# Side-chain replacements in a minibinder against an archaeal pentapeptide repeat protein

A tryptophan on a loop of the target, with a tyrosine and several leucines nearby, marked the site for a 65-residue helical minibinder. The target was a pentapeptide repeat-containing protein from a Euryarchaeota archaeon, possibly a single domain of it. All structures and binding outcomes here were computed, and none was measured.

Target sequence: MNETVAGLYIMLGENATLVQQLQSELVIQENLAIHWRDAAENNSANGWSNYLAGTDLSGADLTGALLVGASLYGTVLTHAYLGGVNLSDTDMRYADLRDAYLGYADLTGADTYQIRLDRVTWDNTICPDGTNSNDNGNTCVNNL

Starting binder: SMSLPELFRLILEAIKNGPSEEQRKILSDPEKLKKILEEYAGNPTEEEQARIDTIVKIVQALLKK

This is the structural model for those sequences.
């Protein structure tokens, strides 16, 4: 328990005195739980948007990741494994997904302006227009 | 108070700015990072757990660079 809390404060760059101050206010835990619930109810886009834009995630294993509403504007995902990923309602403008695996991924409602999709592996992928890639000739490129 | 999404933003900033040796040790251990995030969230819902798992995957990918 103490090492997990200390690990959090090392990760955040805070000292042990601050940890002791937070521990003396046990009400803080209850208020954080309420705040977390309110943030999750209010807007997942606010919690995740813009944090990944322009990042280099090439080759990343993001299998099953929950990225609903995230901004992936200009994000590099070349050779990424995105099997089963939830990318619905994402901003994927200028994203680079060349050579990525998108089997069973959900792209419903994604904004795909100037997305790069050369050599993507499609398999039961839900395309941005809501159709299934298997019904579109095993691709989503005409259903963006 | 700091939400789980805000904690994620601070983690990303630490990675971009060059994490300390101690920060890197914590961030590069996916099971330790996952446990820290789960304890920070308290009783995470299934959706919150999926987001925690996503954060861990993203951090692992960025630290490989």
């Amino acid at each position: 328990m103490n090492e997990t809390v200390a690990g959090l404060y090392i990760m955040l760059g805070e000292n042990a005195t601050l940890v002791q101050q937070l521990q003396s206010e046990l009400v803080i835990q209850e208020n954080l739980a309420i705040h977390w619930r309110d943030a999750a109810e209010n807007n997942s886009a606010n919690g995740w948007s813009n944090y990944l834009a322009g990042t280099d995630l090439s080759g990343a294993d993001l299998t099953g990741a929950l990225l609903v509403g995230a901004s992936l504007y200009g994000t590099v995902l070349t050779h990424a494994y995105l099997g089963g990923v939830n990318l619905s309602d994402t901003d994927m403008r200028y994203a680079d997904l060349r050579d990525a695996y998108l089997g069973y991924a959900d792209l419903t409602g994604a904004d795909t302006y100037q997305i790069r999709l050369d050599r993507v592996t499609w398999d039961n992928t839900i395309c941005p227009d809501g159709t299934n890639s298997n019904d579109n000739g095993n691709t989503c490129v005409n259903n963006l | 108070s700091m939400s789980l999404p805000e904690l994620f933003r601070l983690i990303l900033e630490a990675i971009k700015n060059g994490p300390s040796e101690e920060q890197r040790k914590i961030l590069s251990d996916p099971e330790k990072l996952k446990k820290i995030l789960e304890e920070y969230a308290g009783n995470p819902t299934e959706e919150e757990q999926a987001r925690i798992d996503t954060i861990v995957k993203i951090v692992q990918a960025l630290l490989k660079k």

Binder helix 1 initially lay against target Trp48, Tyr51 and Leu52. Helix 4 also touched Trp48 and Leu52 and ran along the target loops from Asp56 to Leu67. Each candidate carried one replacement in the binder and was compared with the parent, the best design up to that point.

## R9E

Arg9, in binder helix 1, packed against target Tyr51. Replacing it with glutamate was predicted to leave binding about the same, and the parent was retained. The binder shifted, and Glu9 both packed against Tyr51 and hydrogen-bonded to it. Gains and losses elsewhere may have balanced out.

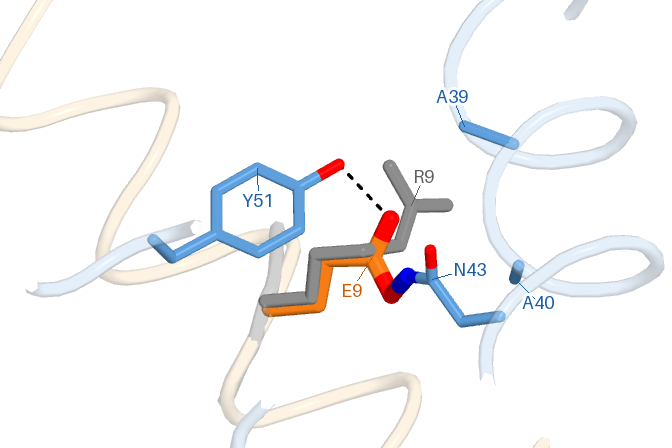
R9E near target Ala39, Ala40, Asn43 and Tyr51, with the old side chain gray (overlaid on the new pose), the new one orange and target residues blue. Here and below, any dashes link polar atoms that lie close in one sampled model; the text counts only contacts that most of the models share.

## A61I

Ala61, in binder helix 4, rested on target Ala60. Isoleucine here was predicted to weaken binding and was dropped. The candidate could not be placed with confidence, though a branched side chain may simply have been too bulky for this close approach.

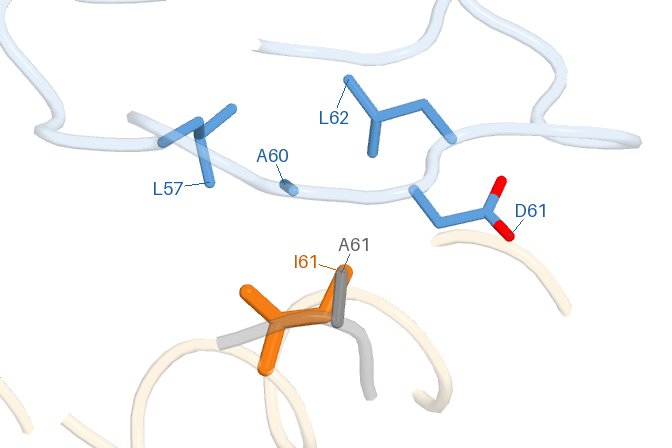
A61I beside target Leu57, Ala60, Asp61 and Leu62.

## L62R

The next binder residue, Leu62, packed against target Leu57. Arginine in its place was expected to hurt, so leucine stayed. No reliable pose emerged, but burying a charge against a leucine would plausibly be costly.

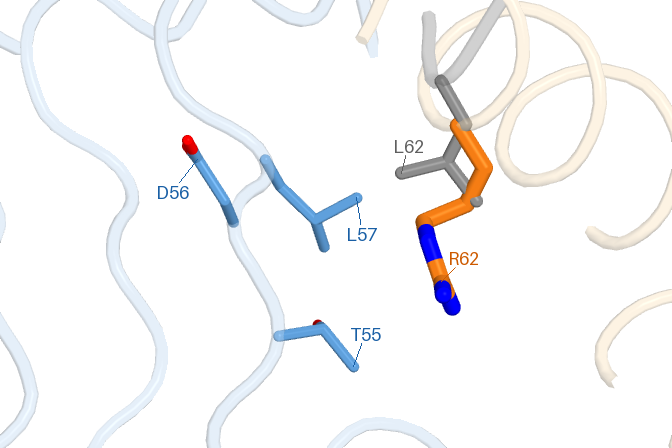
L62R with target Thr55, Asp56 and Leu57.

## P5F

Pro5, near the start of binder helix 1, touched target Gly47. With phenylalanine there, the candidate was predicted to bind more tightly and became the parent. Phe5 reached Trp48 as well as Gly47, probably because its broad ring covered more of the loop. The binder also shifted, bringing its Phe8 onto target Tyr51 and its Leu10 onto target Leu22, while its Arg51 left Trp48.

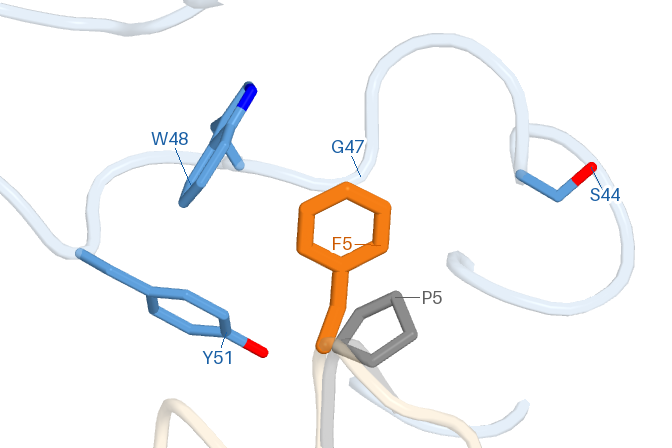
P5F near target Ser44, Gly47, Trp48 and Tyr51, with the old binder overlaid on the new pose.

## R9L

Binder Arg9, still against target Tyr51, was changed to leucine. The replacement was predicted to diminish binding and was discarded. Leu9 packed on target Trp36 and Tyr51, but the binder moved and its Phe8 lost Tyr51 and Leu52. That loss may have outweighed the new hydrophobic contact.

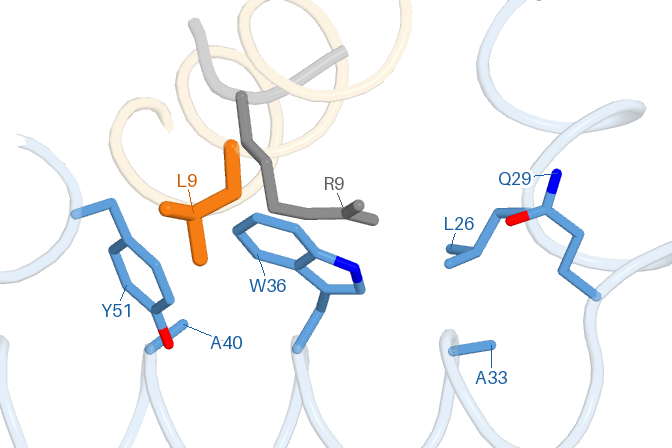
R9L among target Leu26, Gln29, Ala33, Trp36, Ala40 and Tyr51.

## E6D

Glu6, in binder helix 1, lay against target Trp36. Shortening it to aspartate made little difference to predicted binding, and glutamate remained. In the shifted pose Asp6 only grazed target Tyr51, suggesting that the contact with Trp36 had contributed little.

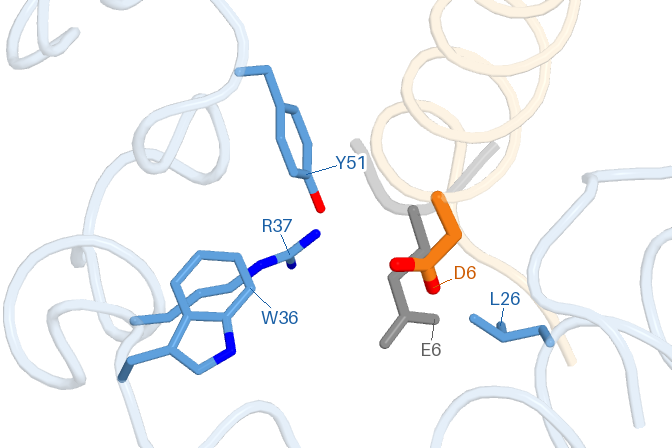
E6D with target Leu26, Trp36, Arg37 and Tyr51.

## R9W

Tryptophan then replaced binder Arg9 against target Tyr51. It was expected neither to help nor to hurt appreciably and was not adopted. Trp9 kept the Tyr51 contact as the pose shifted, so a large ring could apparently stand in for the long arginine side chain at this stage.

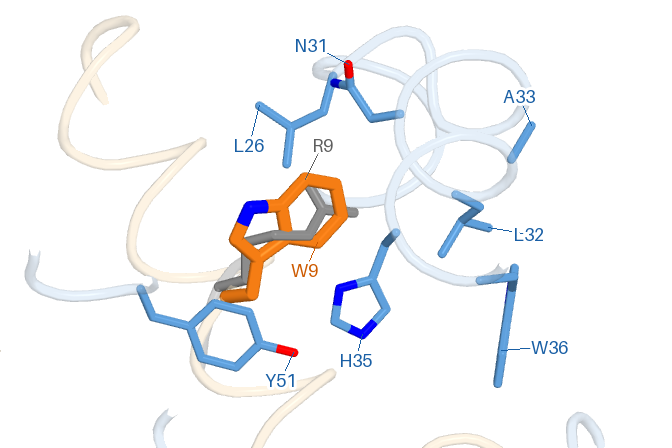
R9W near target Leu32, His35, Trp36 and Tyr51.

## E22H

Glu22, in binder helix 2, had no persistent contact with the target. A histidine there left predicted binding essentially unchanged, and the parent stood. His22 was likewise out of contact, which probably explained the indifference, although the pose shifted and binder Leu10 and Ile58 lost some packing.

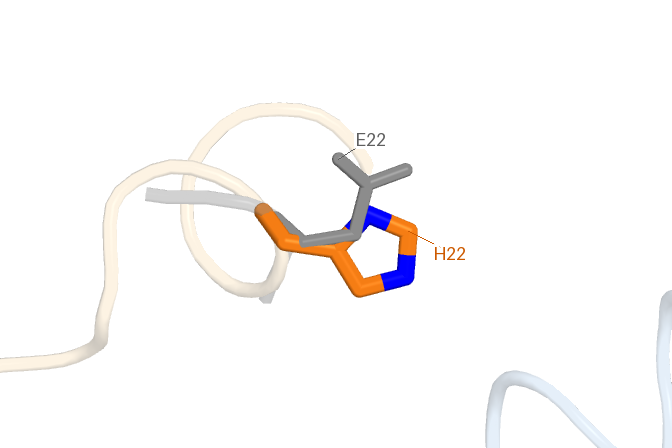
E22H, with the old binder overlaid on the new pose and no target residue close enough to draw.

## Q23L

Gln23, also in binder helix 2, packed on target Leu18 and hydrogen-bonded to target Gln21. Leucine was predicted to strengthen binding and was carried forward alongside P5F. Leu23 packed against target Gln21, Leu22 and Glu25, and its nonpolar side chain may have suited Leu22 and the neighbors' carbon chains. The accompanying shift could also have contributed: binder Ile11 replaced Leu10 against target Leu22, and binder Asn17 and Ser20 hydrogen-bonded to target Gln29 and Gln21, respectively.

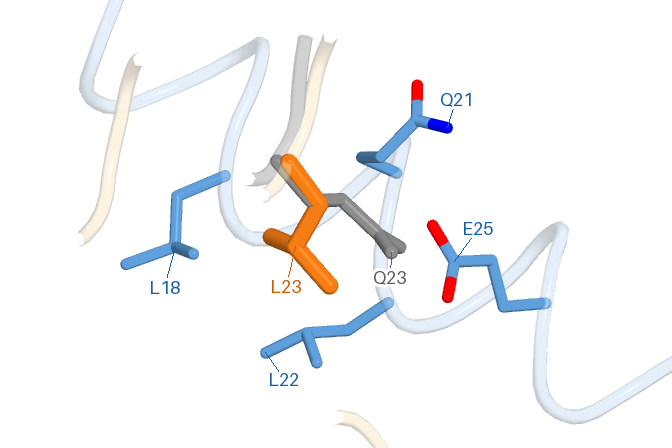
Q23L beside target Leu18, Gln21, Leu22 and Glu25, with the old binder overlaid on the new pose.

## R9E revisited

In this parent, binder Arg9 again packed on target Tyr51. The glutamate variant was now predicted to bind more weakly and was set aside. Glu9 packed and hydrogen-bonded as before, but binder Ile26 lost target Thr17, and binder Lys32 lost its salt bridge to target Glu14. The local contacts did not explain the decline.

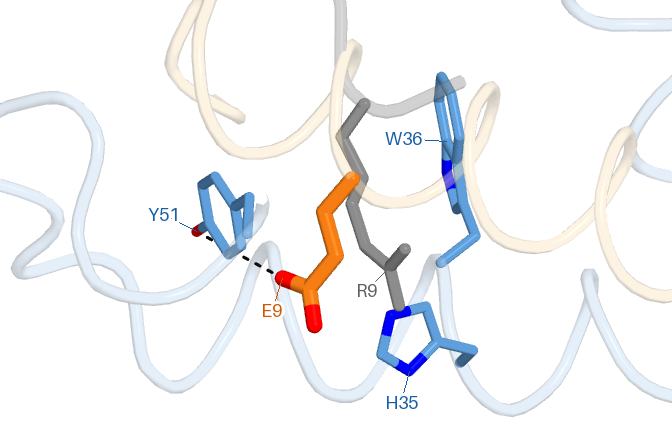
R9E near target His35, Trp36 and Tyr51.

## K57E

Lys57, in binder helix 4, packed against target Leu62. Reversing its charge with glutamate was predicted to weaken binding greatly, and lysine was kept. No dependable pose was obtained. Glutamate offers less hydrocarbon for packing and may have been repelled by nearby target Asp61.

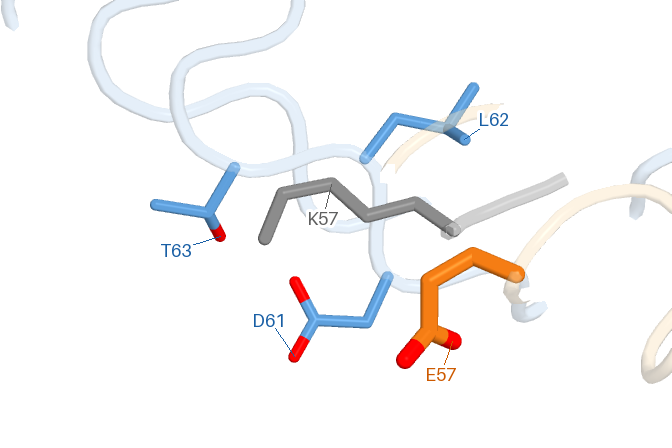
K57E with target Asp61, Leu62 and Thr63.

## L62D

Aspartate replaced binder Leu62, the partner of target Leu57. A large loss of binding was predicted, and the candidate was abandoned. As with arginine, its placement was uncertain. The cost of either charge suggested a need for nonpolar packing, and target Asp56 may have further disfavored an acid.

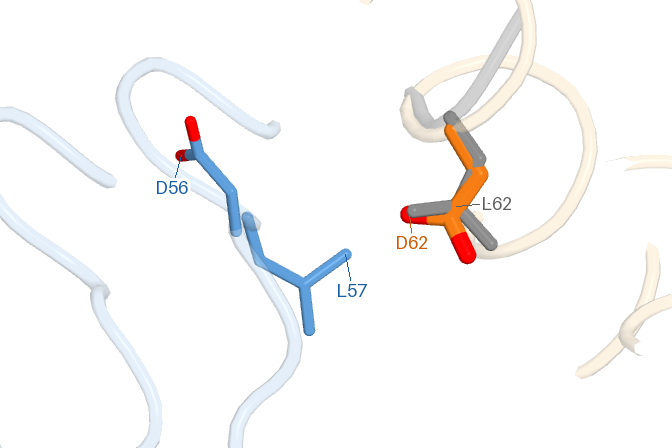
L62D near target Asp56 and Leu57, with the variant overlaid on the earlier design's pose.

## E6D revisited

Binder Glu6 now rested on target Ala40. Changing it to aspartate was predicted to boost binding, and this candidate became the parent. Asp6 packed against target Ser44 and hydrogen-bonded both to it and to the backbone of Ala45, although some contacts elsewhere were lost. The shorter acid apparently fitted this loop, which it had not engaged in the earlier pose.

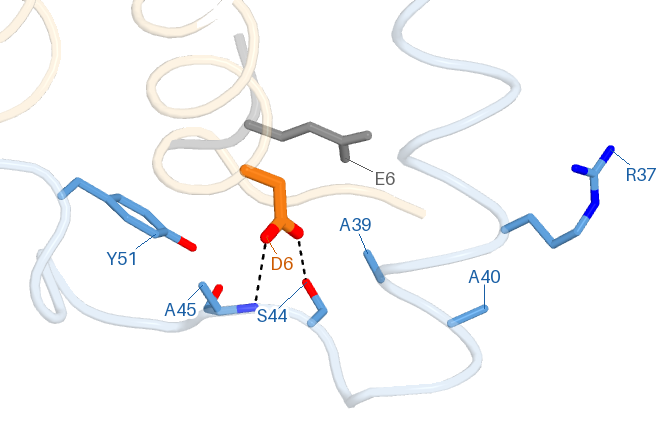
E6D near target Arg37, Ala40, Ser44, Ala45 and Tyr51.

## R9E alongside Asp6

Binder Arg9 now formed a salt bridge with target Asp38 while packing on Tyr51. Glutamate was expected to hurt and was not kept. Glu9 retained the packing but lost the salt bridge, and placing like charges near each other probably added to the cost.

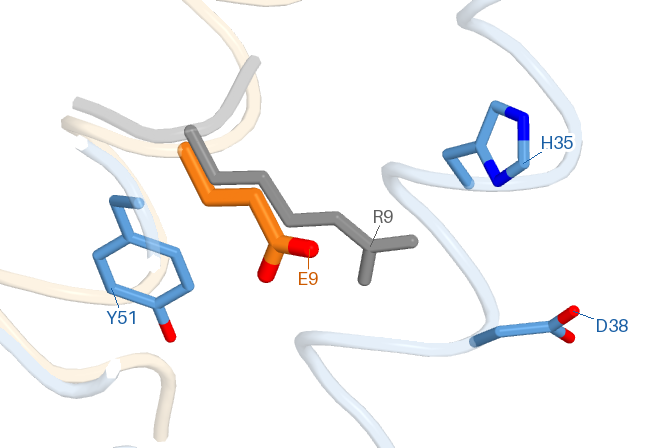
R9E with target His35, Asp38 and Tyr51.

## K32Y

Lys32, in binder helix 3, made no lasting target contact in this parent. Tyrosine was predicted to diminish binding, so lysine remained. Tyr32 merely brushed target Thr17, while binder Ser3 lost its hydrogen bond to the backbone of target Ala45. The contacts offered no clear link between these changes.

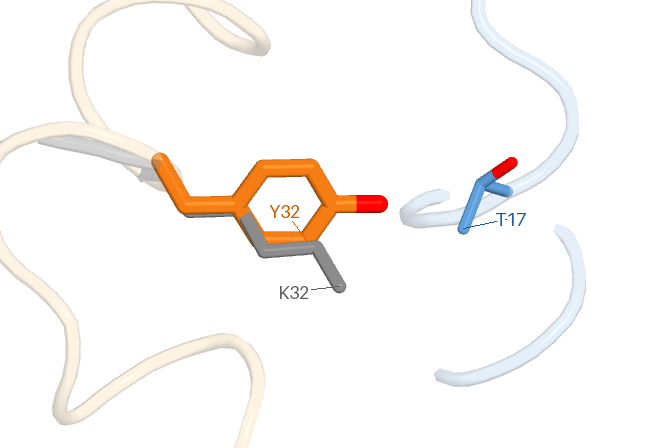
K32Y near target Thr17, with the old binder overlaid on the new pose.

## L12V

Leu12, in binder helix 1, packed against target Tyr51. The valine variant was predicted to bind far more weakly and was rejected. Val12 scarcely reached the ring, and the hydrogen bond from binder Ser3 was again lost. Valine's shorter reach and lower helix propensity were both plausible causes.

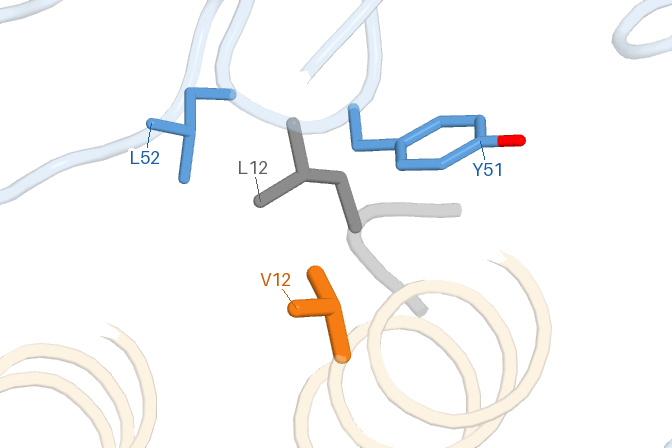
L12V beside target Tyr51 and Leu52.

## I26K

Ile26, in binder helix 2, had no stable target contact in this parent. Lysine there was predicted to weaken binding and was not carried forward. Lys26 packed on target Gln21 and hydrogen-bonded to the backbone of Glu14 and Ala16, but binder Ser3 once more lost Ala45. The new bonds may not have repaid the cost of removing water from the charged group.

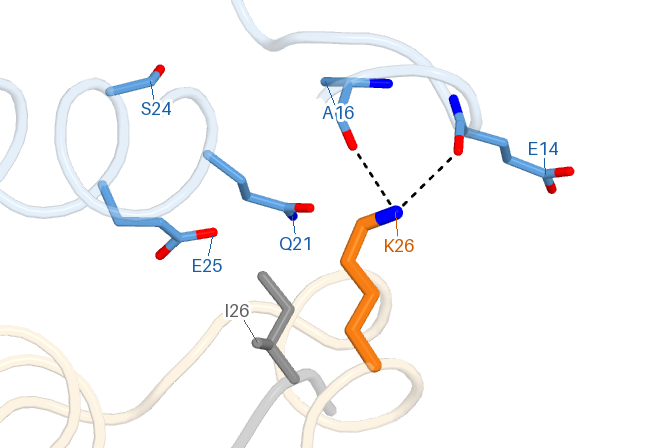
I26K among target Glu14, Ala16, Gln21, Ser24 and Glu25.

## The resulting design

The best design combined P5F, E6D and Q23L. It was predicted to bind far more tightly than the starting binder, and its interface was modelled with confidence. Binder Leu23 was no longer among the interface contacts, leaving its lasting role uncertain.

Final binder: SMSLFDLFRLILEAIKNGPSEELRKILSDPEKLKKILEEYAGNPTEEEQARIDTIVKIVQALLKK

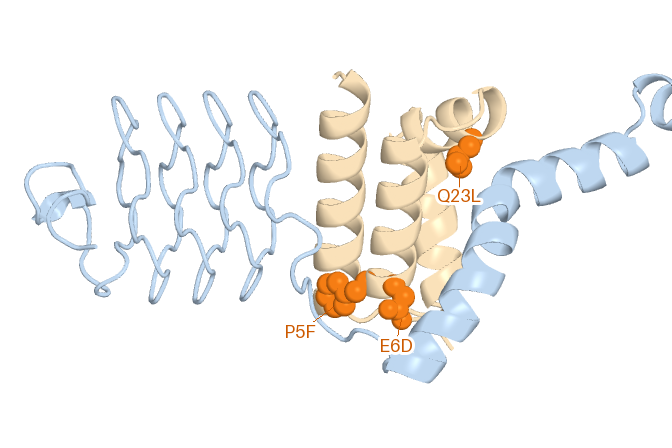
The whole final complex, with the target pale blue, the binder pale orange and side chains that differ from the start shown as orange spheres.

## What the predictions favored

Binder helices 1 and 4 carried the interface. In helix 1, the predictions favored an aromatic ring at position 5 over target Gly47 and Trp48, a short acid at 6 for Ser44 and Ala45, arginine at 9 for Asp38 and Tyr51, and leucine at 12 to reach Tyr51. Binder Phe8, never varied, packed against Trp48, Tyr51 and Leu52.

In helix 4, they favored a small residue at 61 against target Ala60, a nonpolar one at 62 against Leu57, and lysine at 57, which lay on target Leu62 and hydrogen-bonded to the Thr63 backbone. Binder Thr54, Ile55, Ile58 and Lys65 added packing or polar bonds but went untested.

The largest predicted losses came from acids at binder positions 57 and 62 and from valine at 12. Bulk at 61, arginine at 62, leucine or, in later parents, glutamate at 9, and lysine at 26 or tyrosine at 32 were also disfavored. Because R9E and E6D fared differently in different parents, these preferences applied most safely to the poses in which they were found.